Side-chain changes in a minibinder against a YgiT-type zinc finger protein

A tyrosine on a target strand, offering both an aromatic ring and backbone hydrogen bonds, marked the site on this bacterial YgiT-type zinc finger domain-containing protein. The binder was an 87-residue miniprotein. All structures and binding effects were computed, and none was measured experimentally.

Target sequence: MKCVVCNSSNIELKSVEEEIRSDKDILLIPLEVFVCLSCGERYYDRKTMKKIEEMRSKLKKHDLKVEEVGKVLREHTA

Starting binder: SIDFSDPEVLRNAIEMAFAMMKKDGVSVEGVDIEDLTIEDVESVSVRELSDNAVEAIVKTKNGLEITITIKREDGNIKLSAKVEPRQ

Predicted complex (target, then binder):
């Protein structure tokens, strides 16, 4: 199996953290996706894309049990 | 952009689709998906859906029709595969 972009055979199924943004929130979710280790291209199937959309919907509704992992800071200008 | 008129690019895309079908546990009655390889492919029809999206209809020797939609968005490849018995 070879990468569609760079033709490398160095493709692995990896767990990655996907960022999902909604309003002022950033949600990190673990996903399993094929990744080309040579060029970094990620391959998302339909099942994975549906999971992303479901999690975005739940984030907008504040219908998630989440662990807070840090703060988002904004610089004050003048 | 990805050139699907290139037979090697098309082959790689089809093999990736097969790997994803196996990962997702796709099942078709009476047909074994786990042993599906590029050697089982009888024909491929390719159609551009847009500048960044292609549809490939793959017919296999063991009686499957696999409709693969491939899109490149946000620097990633999004792939959908629908599997049906051939008519």
């Amino acid at each position: 199996m070879k990468c569609v972009v760079c033709n490398s055979s160095n493709i692995e199924l990896k767990s990655v953290e996907e960022e999902i943004r909604s309003d002022k929130d950033i949600l990190l979710i673990p996903l399993e996706v094929f990744v080309c280790l040579s060029c970094g291209e990620r391959y998302y199937d339909r099942k994975t894309m549906k999971k992303i959309e479901e999690m975005r919907s739940k984030l907008k509704k504040h219908d998630l049990k989440v662990e807070e992992v840090g703060k988002v800071l904004r610089e004050h200008t003048a | 952009s990805i050139d699907f008129s290139d037979p090697e690019v098309l082959r790689n895309a089809i093999e990736m689709a097969f790997a994803m079908m196996k990962k997702d546990g796709v099942s078709v009655e009476g047909v074994d998906i786990e042993d599906l390889t590029i050697e089982d492919v009888e024909s491929v029809s390719v159609r551009e859906l847009s500048d960044n999206a292609v549809e490939a209809i793959v017919k296999t020797k063991n009686g499957l029709e696999i409709t693969i939609t491939i899109k490149r968005e946000d620097g990633n490849i999004k792939l959908s595969a629908k599997v049906e018995p051939r008519q």

Each round changed the running best binder, initially the starting design, and was judged against it.

Round 1 tested p.Met16Gln+p.Ile77Arg. Met16, on the binder's first helix, lay against target Met1, Ile11, Phe34 and Tyr43, while Ile77, on its fourth strand, touched target Val4, Glu41 and Tyr43. The pair was predicted to be very harmful. No reliable complex emerged, perhaps because polar groups had entered a largely hydrophobic patch.

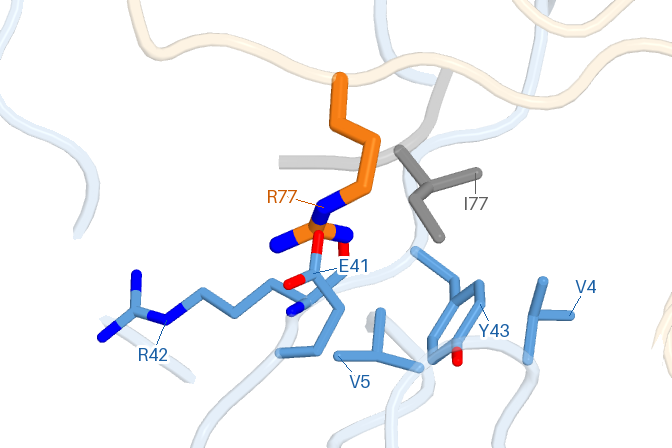
Binder p.Ile77Arg overlaid on the earlier pose near target Val4, Glu41 and Tyr43, with the old side chain gray, the new orange and target residues blue. Throughout, dashed lines are the polar contacts of just the one model drawn; the text goes by what most predictions agree on, which may be fewer bonds.

Round 2 introduced p.Lys78Leu+p.Leu79Met on the fourth strand. Lys78 contacted target Tyr44 and Met49, and Leu79 made backbone hydrogen bonds with target Tyr44 and Arg46. The changes were predicted to be harmless but were not kept. Leu78 retained only the Met49 contact and Met79 only the Tyr44 bond, suggesting that the lost interactions were dispensable.

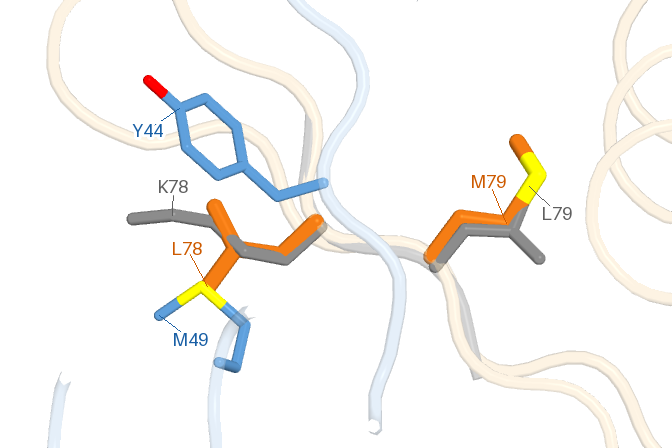
Binder p.Lys78Leu+p.Leu79Met beside target Tyr44 and Met49.

In round 3, p.Glu15Ile+p.Asn76Leu replaced a helix residue grazing target Met1 and Lys2 and a strand residue resting on target Tyr44. The variant ranked lower. Ile15 settled against Met1 and Leu76 stayed on Tyr44, but binder Ile77 lost backbone bonds to target Glu41 and Arg42, possibly offsetting the added packing.

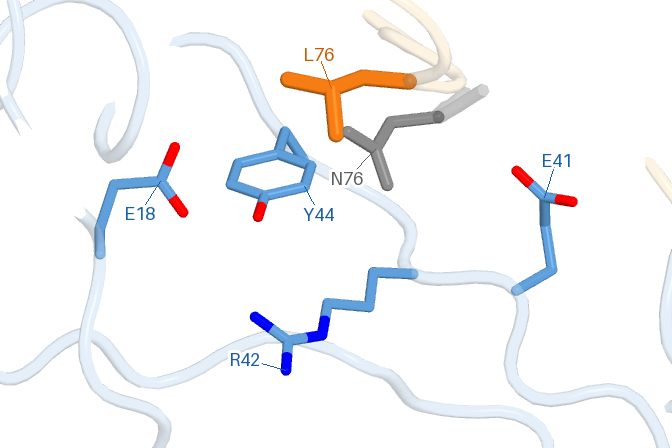
Binder p.Asn76Leu near target Glu41, Arg42 and Tyr44.

Round 4 applied p.Met16Lys+p.Leu79Trp, altering the methionine in the hydrophobic patch and the leucine paired with the target backbone. It ranked much lower, and its placement was uncertain. A buried charge, an oversized ring or both may have been responsible.

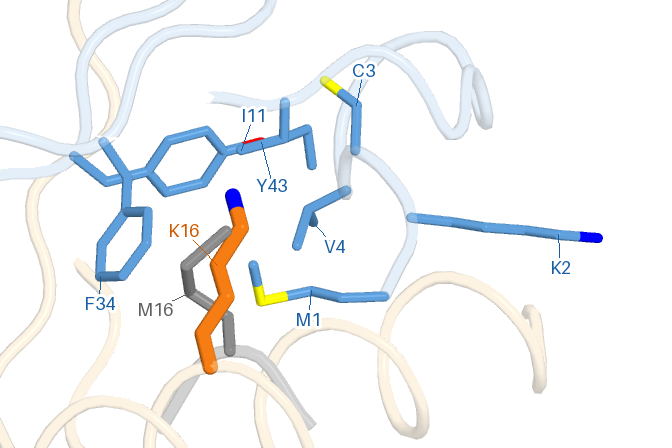
Binder p.Met16Lys overlaid on the earlier pose near target Met1, Ile11, Phe34 and Tyr43.

Round 5 combined p.Asn12Tyr+p.Met16Ile, a helical turn apart. Asn12 touched target Lys2 and Val4 and hydrogen-bonded to target Asn7 and the Cys3 backbone; Met16 occupied the adjoining patch. The prediction was strongly harmful, with no dependable pose. Tyrosine probably could not reproduce the compact amide's bonds, and branched isoleucine may have fitted poorly.

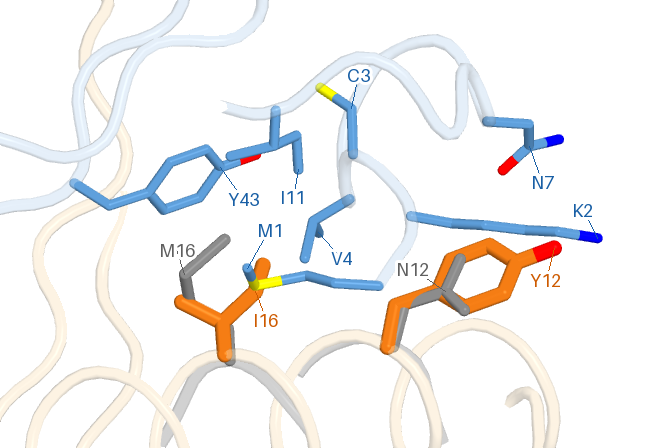
Binder p.Asn12Tyr+p.Met16Ile near target Cys3, Asn7, Ile11 and Tyr43.

Round 6, p.Asn12Leu+p.Ala19Tyr, changed the same asparagine and a helix alanine lying against target Met1 and Phe34. This design ranked far lower and could not be placed reliably. Leucine lacks side-chain hydrogen bonds, and tyrosine may have crowded the alanine's space.

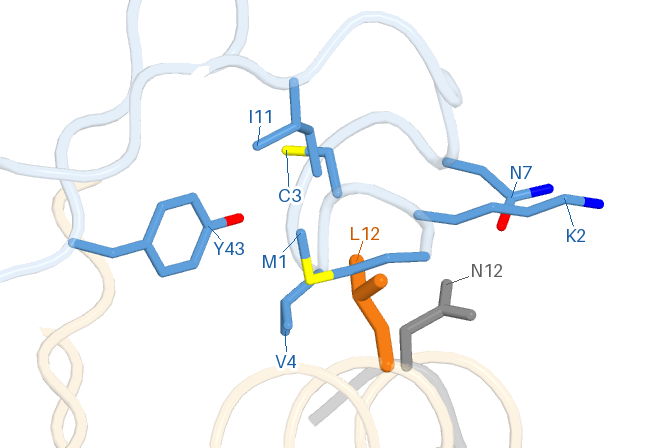
Binder p.Asn12Leu overlaid on the earlier pose near target Cys3, Val4 and Asn7.

Round 7 tested p.Lys23Arg+p.Arg72Glu. Helix residue Lys23 touched target Leu13 and formed a salt bridge with target Asp45; Arg72, on the third strand, bridged to target Glu41. The combination was predicted to be very harmful, leaving the binding geometry unresolved. Position 23 kept its charge, so repulsion between binder Glu72 and target Glu41 was the likelier cause.

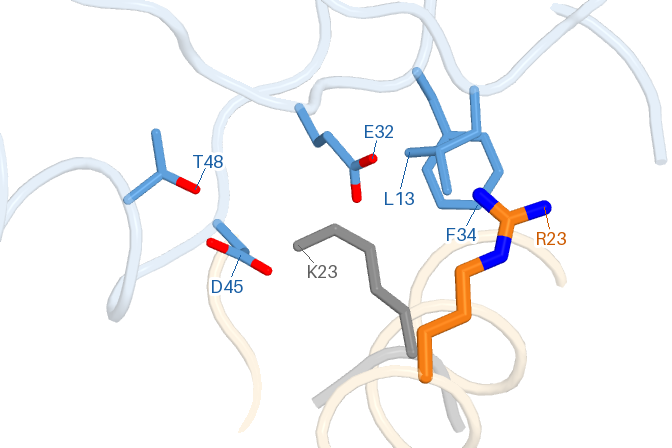
Binder p.Lys23Arg overlaid on the earlier pose near target Leu13, Phe34 and Asp45.

In round 8, p.Ala13Ile+p.Lys78Leu altered a helix alanine brushing target Val4 and the lysine on target Tyr44 and Met49. The ranking was essentially unchanged, and the starting design stayed. Ile13 packed against Val4 and Leu78 kept Met49, but binder Asn12 lost its bond to target Cys3, so gains and losses may have cancelled.

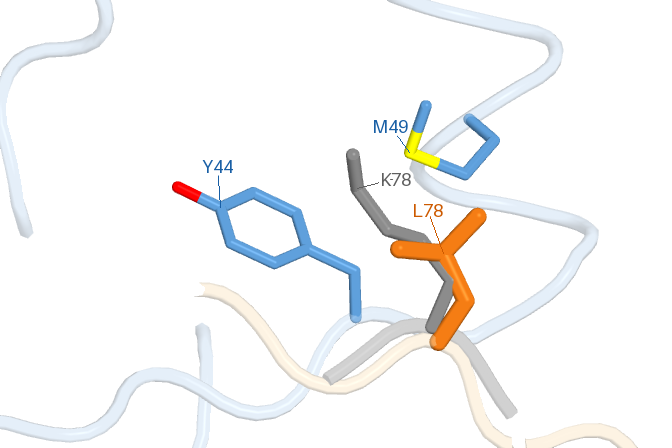
Binder p.Lys78Leu beside target Tyr44 and Met49.

Round 9 introduced p.Lys23Arg+p.Asn76Tyr, replacing the lysine bridged to target Asp45 and the asparagine on target Tyr44. The variant ranked higher and became the running best. Arg23 kept the bridge and the Leu13 contact and also reached target Phe34. Tyr76 extended from Tyr44 to the target helix, touching Met49 and Ile52 and hydrogen-bonding to Arg56. The wider coverage plausibly helped, although neither change was tested alone.

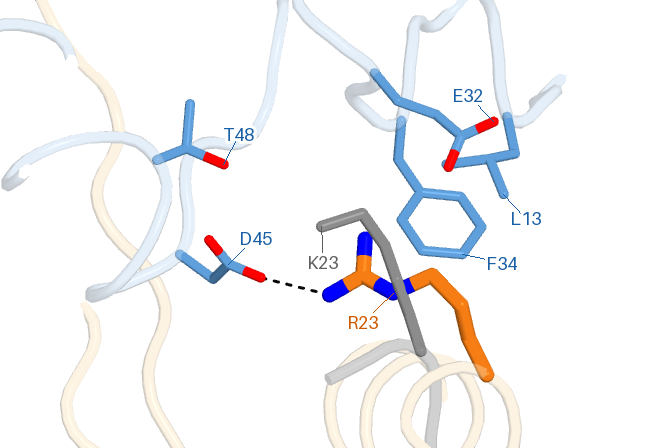
Binder p.Lys23Arg near target Leu13, Phe34 and Asp45.

Round 10 applied p.Arg23Lys+p.Ile70Pro. Arg23 engaged target Leu13, Phe34 and Asp45, and Ile70, on the third strand, now touched target Val4. The changes were predicted to be harmful. Lys23 preserved the arginine's contacts, whereas Pro70 had no stable partner and binder Ile2 and Glu8 disengaged. Proline, which lacks a backbone NH, may have distorted the strand.

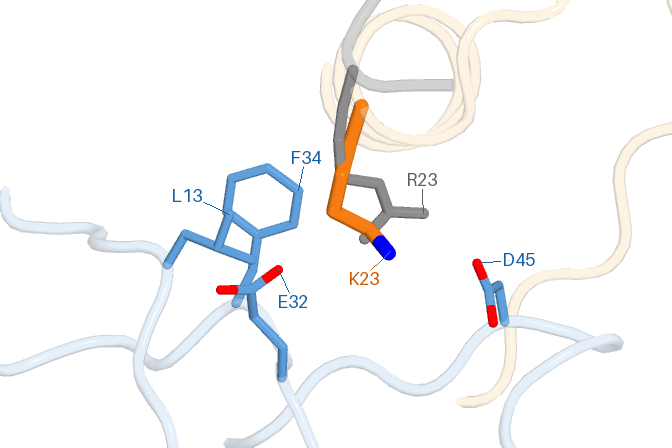
Binder p.Arg23Lys near target Leu13, Phe34 and Asp45.

Round 11, p.Arg23His+p.Leu79Arg, replaced the arginine bridged to target Asp45 and the leucine backbone-bonded to target Tyr44. It ranked much lower. His23 still touched target Leu13 and Phe34 but formed no salt bridge, and Arg79 only grazed Tyr44. Either loss could have contributed.

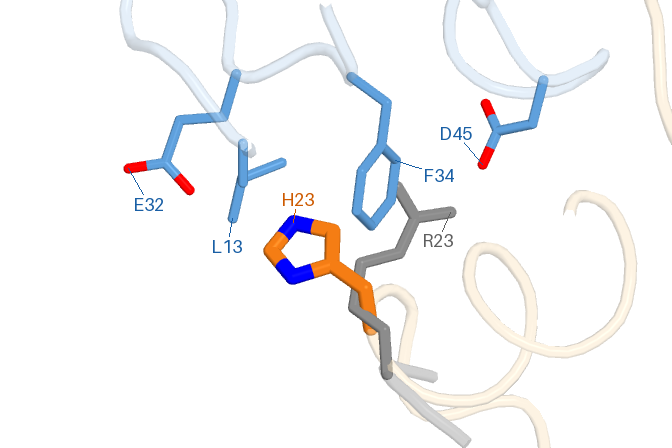
Binder p.Arg23His near target Leu13, Phe34 and Asp45.

Round 12 tested p.Arg72Ile+p.Tyr76Trp, changing the partner of target Glu41 and the ring spanning target Tyr44, Met49, Ile52 and Arg56. The predicted effect was severely harmful. Ile72 made no lasting contact, and Trp76 left the target helix to lie against Glu41, Arg42 and Tyr44. The missing bridge and the displaced ring were both plausible causes.

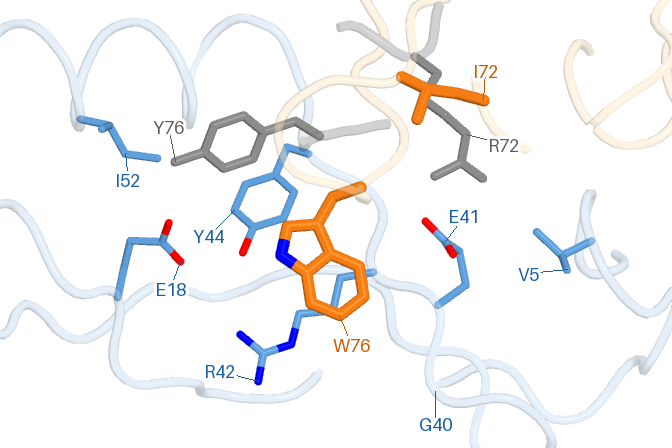
Binder p.Arg72Ile+p.Tyr76Trp near target Glu41, Arg42, Tyr44 and Ile52.

In round 13, p.Ile2Val+p.Lys82Arg altered a loop residue touching target Val4 and a fourth-strand lysine without a stable partner. The pair was predicted to be helpful and was carried forward. Val2 shifted to target Val5 and binder Phe4 met Val4, while Arg82 remained unengaged and binder Tyr76 lost its bond to target Arg56. Better packing around the valines was possible, but the contacts did not clearly explain the gain.

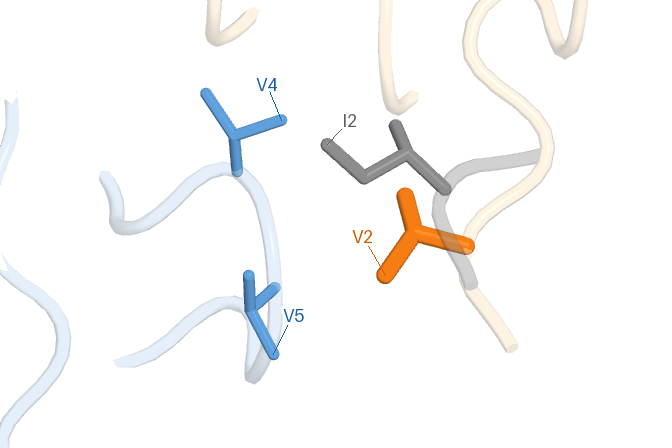
Binder p.Ile2Val beside target Val4 and Val5.

Round 14 combined p.Ile77His+p.Lys78Thr. Ile77 lay against target Glu41 and Tyr43, and Lys78 against target Met49. This variant ranked far lower. Both replacements kept those contacts, and His77 hydrogen-bonded to Glu41, but binder Arg72 lost its salt bridge to that glutamate. Histidine may have competed for it while suiting the hydrophobic surroundings less well.

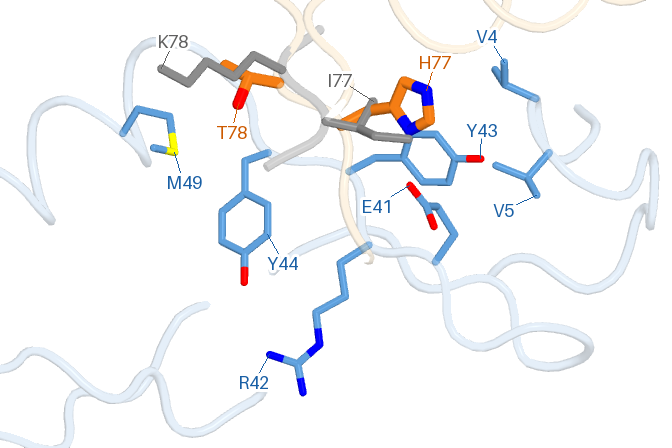
Binder p.Ile77His+p.Lys78Thr near target Glu41, Tyr43 and Met49.

Round 15 introduced p.Asn12Tyr+p.Glu15Asp, changing the asparagine bonded to target Cys3 and Asn7 and the glutamate skimming target Met1 and Lys2. It was predicted to be very harmful, and no trustworthy complex resulted. As position 15 had been peripheral, the tyrosine was the stronger suspect.

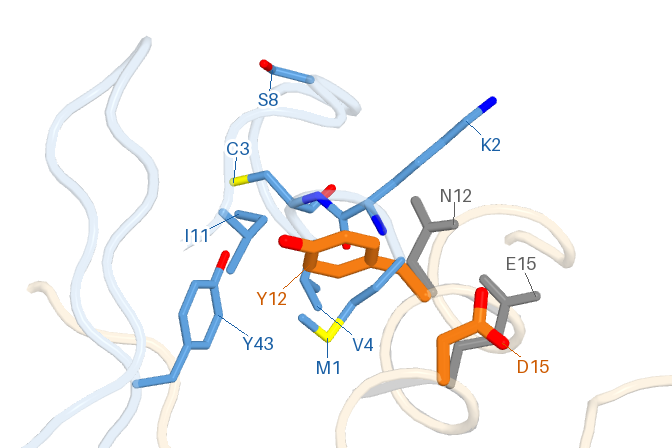
Binder p.Asn12Tyr+p.Glu15Asp overlaid on the earlier pose near target Met1, Lys2, Cys3 and Val4.

Round 16 applied p.Glu15Arg+p.Met16Phe to that same glutamate and to the methionine on target Met1, Ile11 and Tyr43. The design ranked much lower, with no settled pose. A rigid ring may not have fitted where flexible methionine did, and Arg15 could have repelled target Lys2.

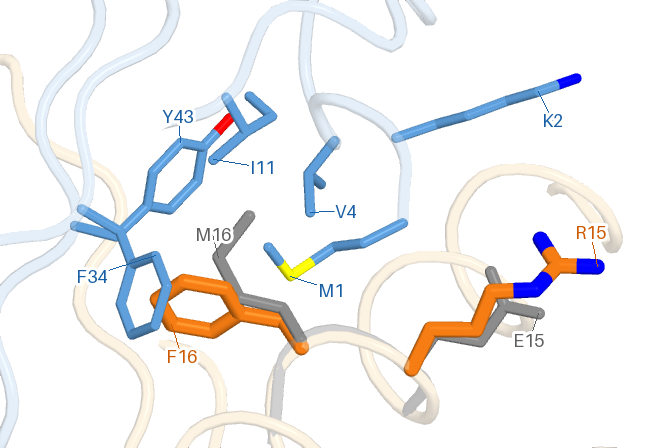
Binder p.Glu15Arg+p.Met16Phe overlaid on the earlier pose near target Met1, Lys2, Ile11 and Tyr43.

Round 17 tested p.Arg23Gly+p.Lys78Arg. Arg23 contacted target Leu13 and Asp45, and Lys78 touched target Met49. The changes were predicted to be strongly harmful. Arg78 kept its contact, but Gly23 had none, and binder Tyr76 left target Ile52. Glycine removed the salt bridge and may also have loosened the helix.

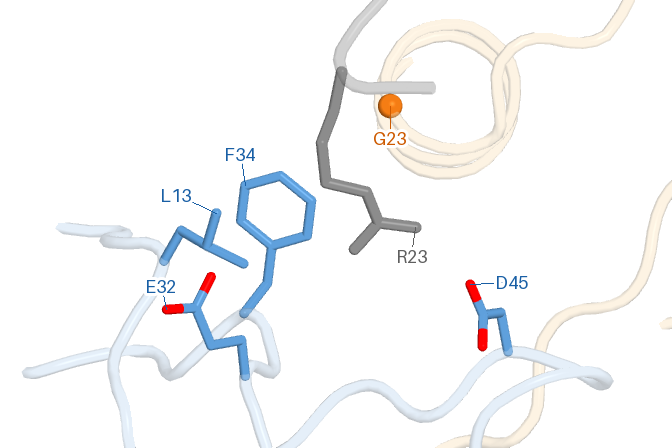
Binder p.Arg23Gly near target Leu13, Phe34 and Asp45.

The best design overall came from round 13 and carried p.Ile2Val+p.Lys23Arg+p.Asn76Tyr+p.Lys82Arg. It ranked far higher than the start, with a confidently predicted interface.

Final binder: SVDFSDPEVLRNAIEMAFAMMKRDGVSVEGVDIEDLTIEDVESVSVRELSDNAVEAIVKTKNGLEITITIKREDGYIKLSARVEPRQ

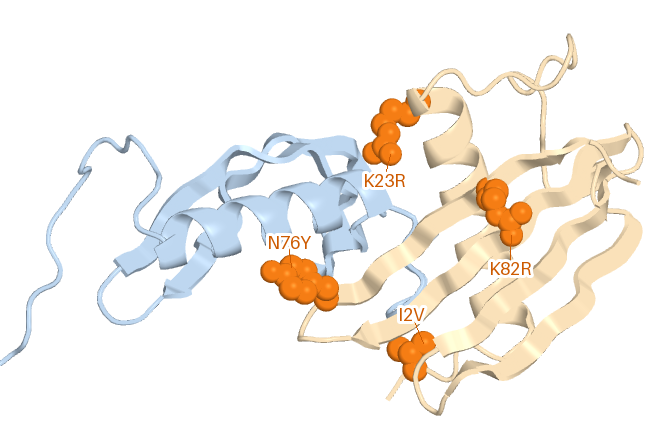
The final complex, with the target pale blue, the binder pale orange and side chains differing from the start as orange spheres.

Because changes came in pairs, individual preferences remained inferences. On the binder helix, the predictions favored Asn12 for hydrogen bonds to target Cys3 and Asn7, flexible Met16 against target Met1, Ile11 and Tyr43, and small Ala19 beside target Phe34, which binder Met20 also covered. They favored long, positive side chains at binder positions 23 and 72, facing target Asp45 and Glu41.

On the binder strands, they favored Tyr76 reaching from target Tyr44 to Met49 and Ile52, and hydrophobic residues at 77 and 79 whose backbones paired with target Tyr44; position 78 tolerated leucine. Nonpolar binder residues at 2, 4 and 70 covered target Val4 and Val5. The predictions argued against replacing Asn12 or Met16, removing either salt bridge, or placing proline at 70, tryptophan at 76, polar residues at 77, or arginine or tryptophan at 79.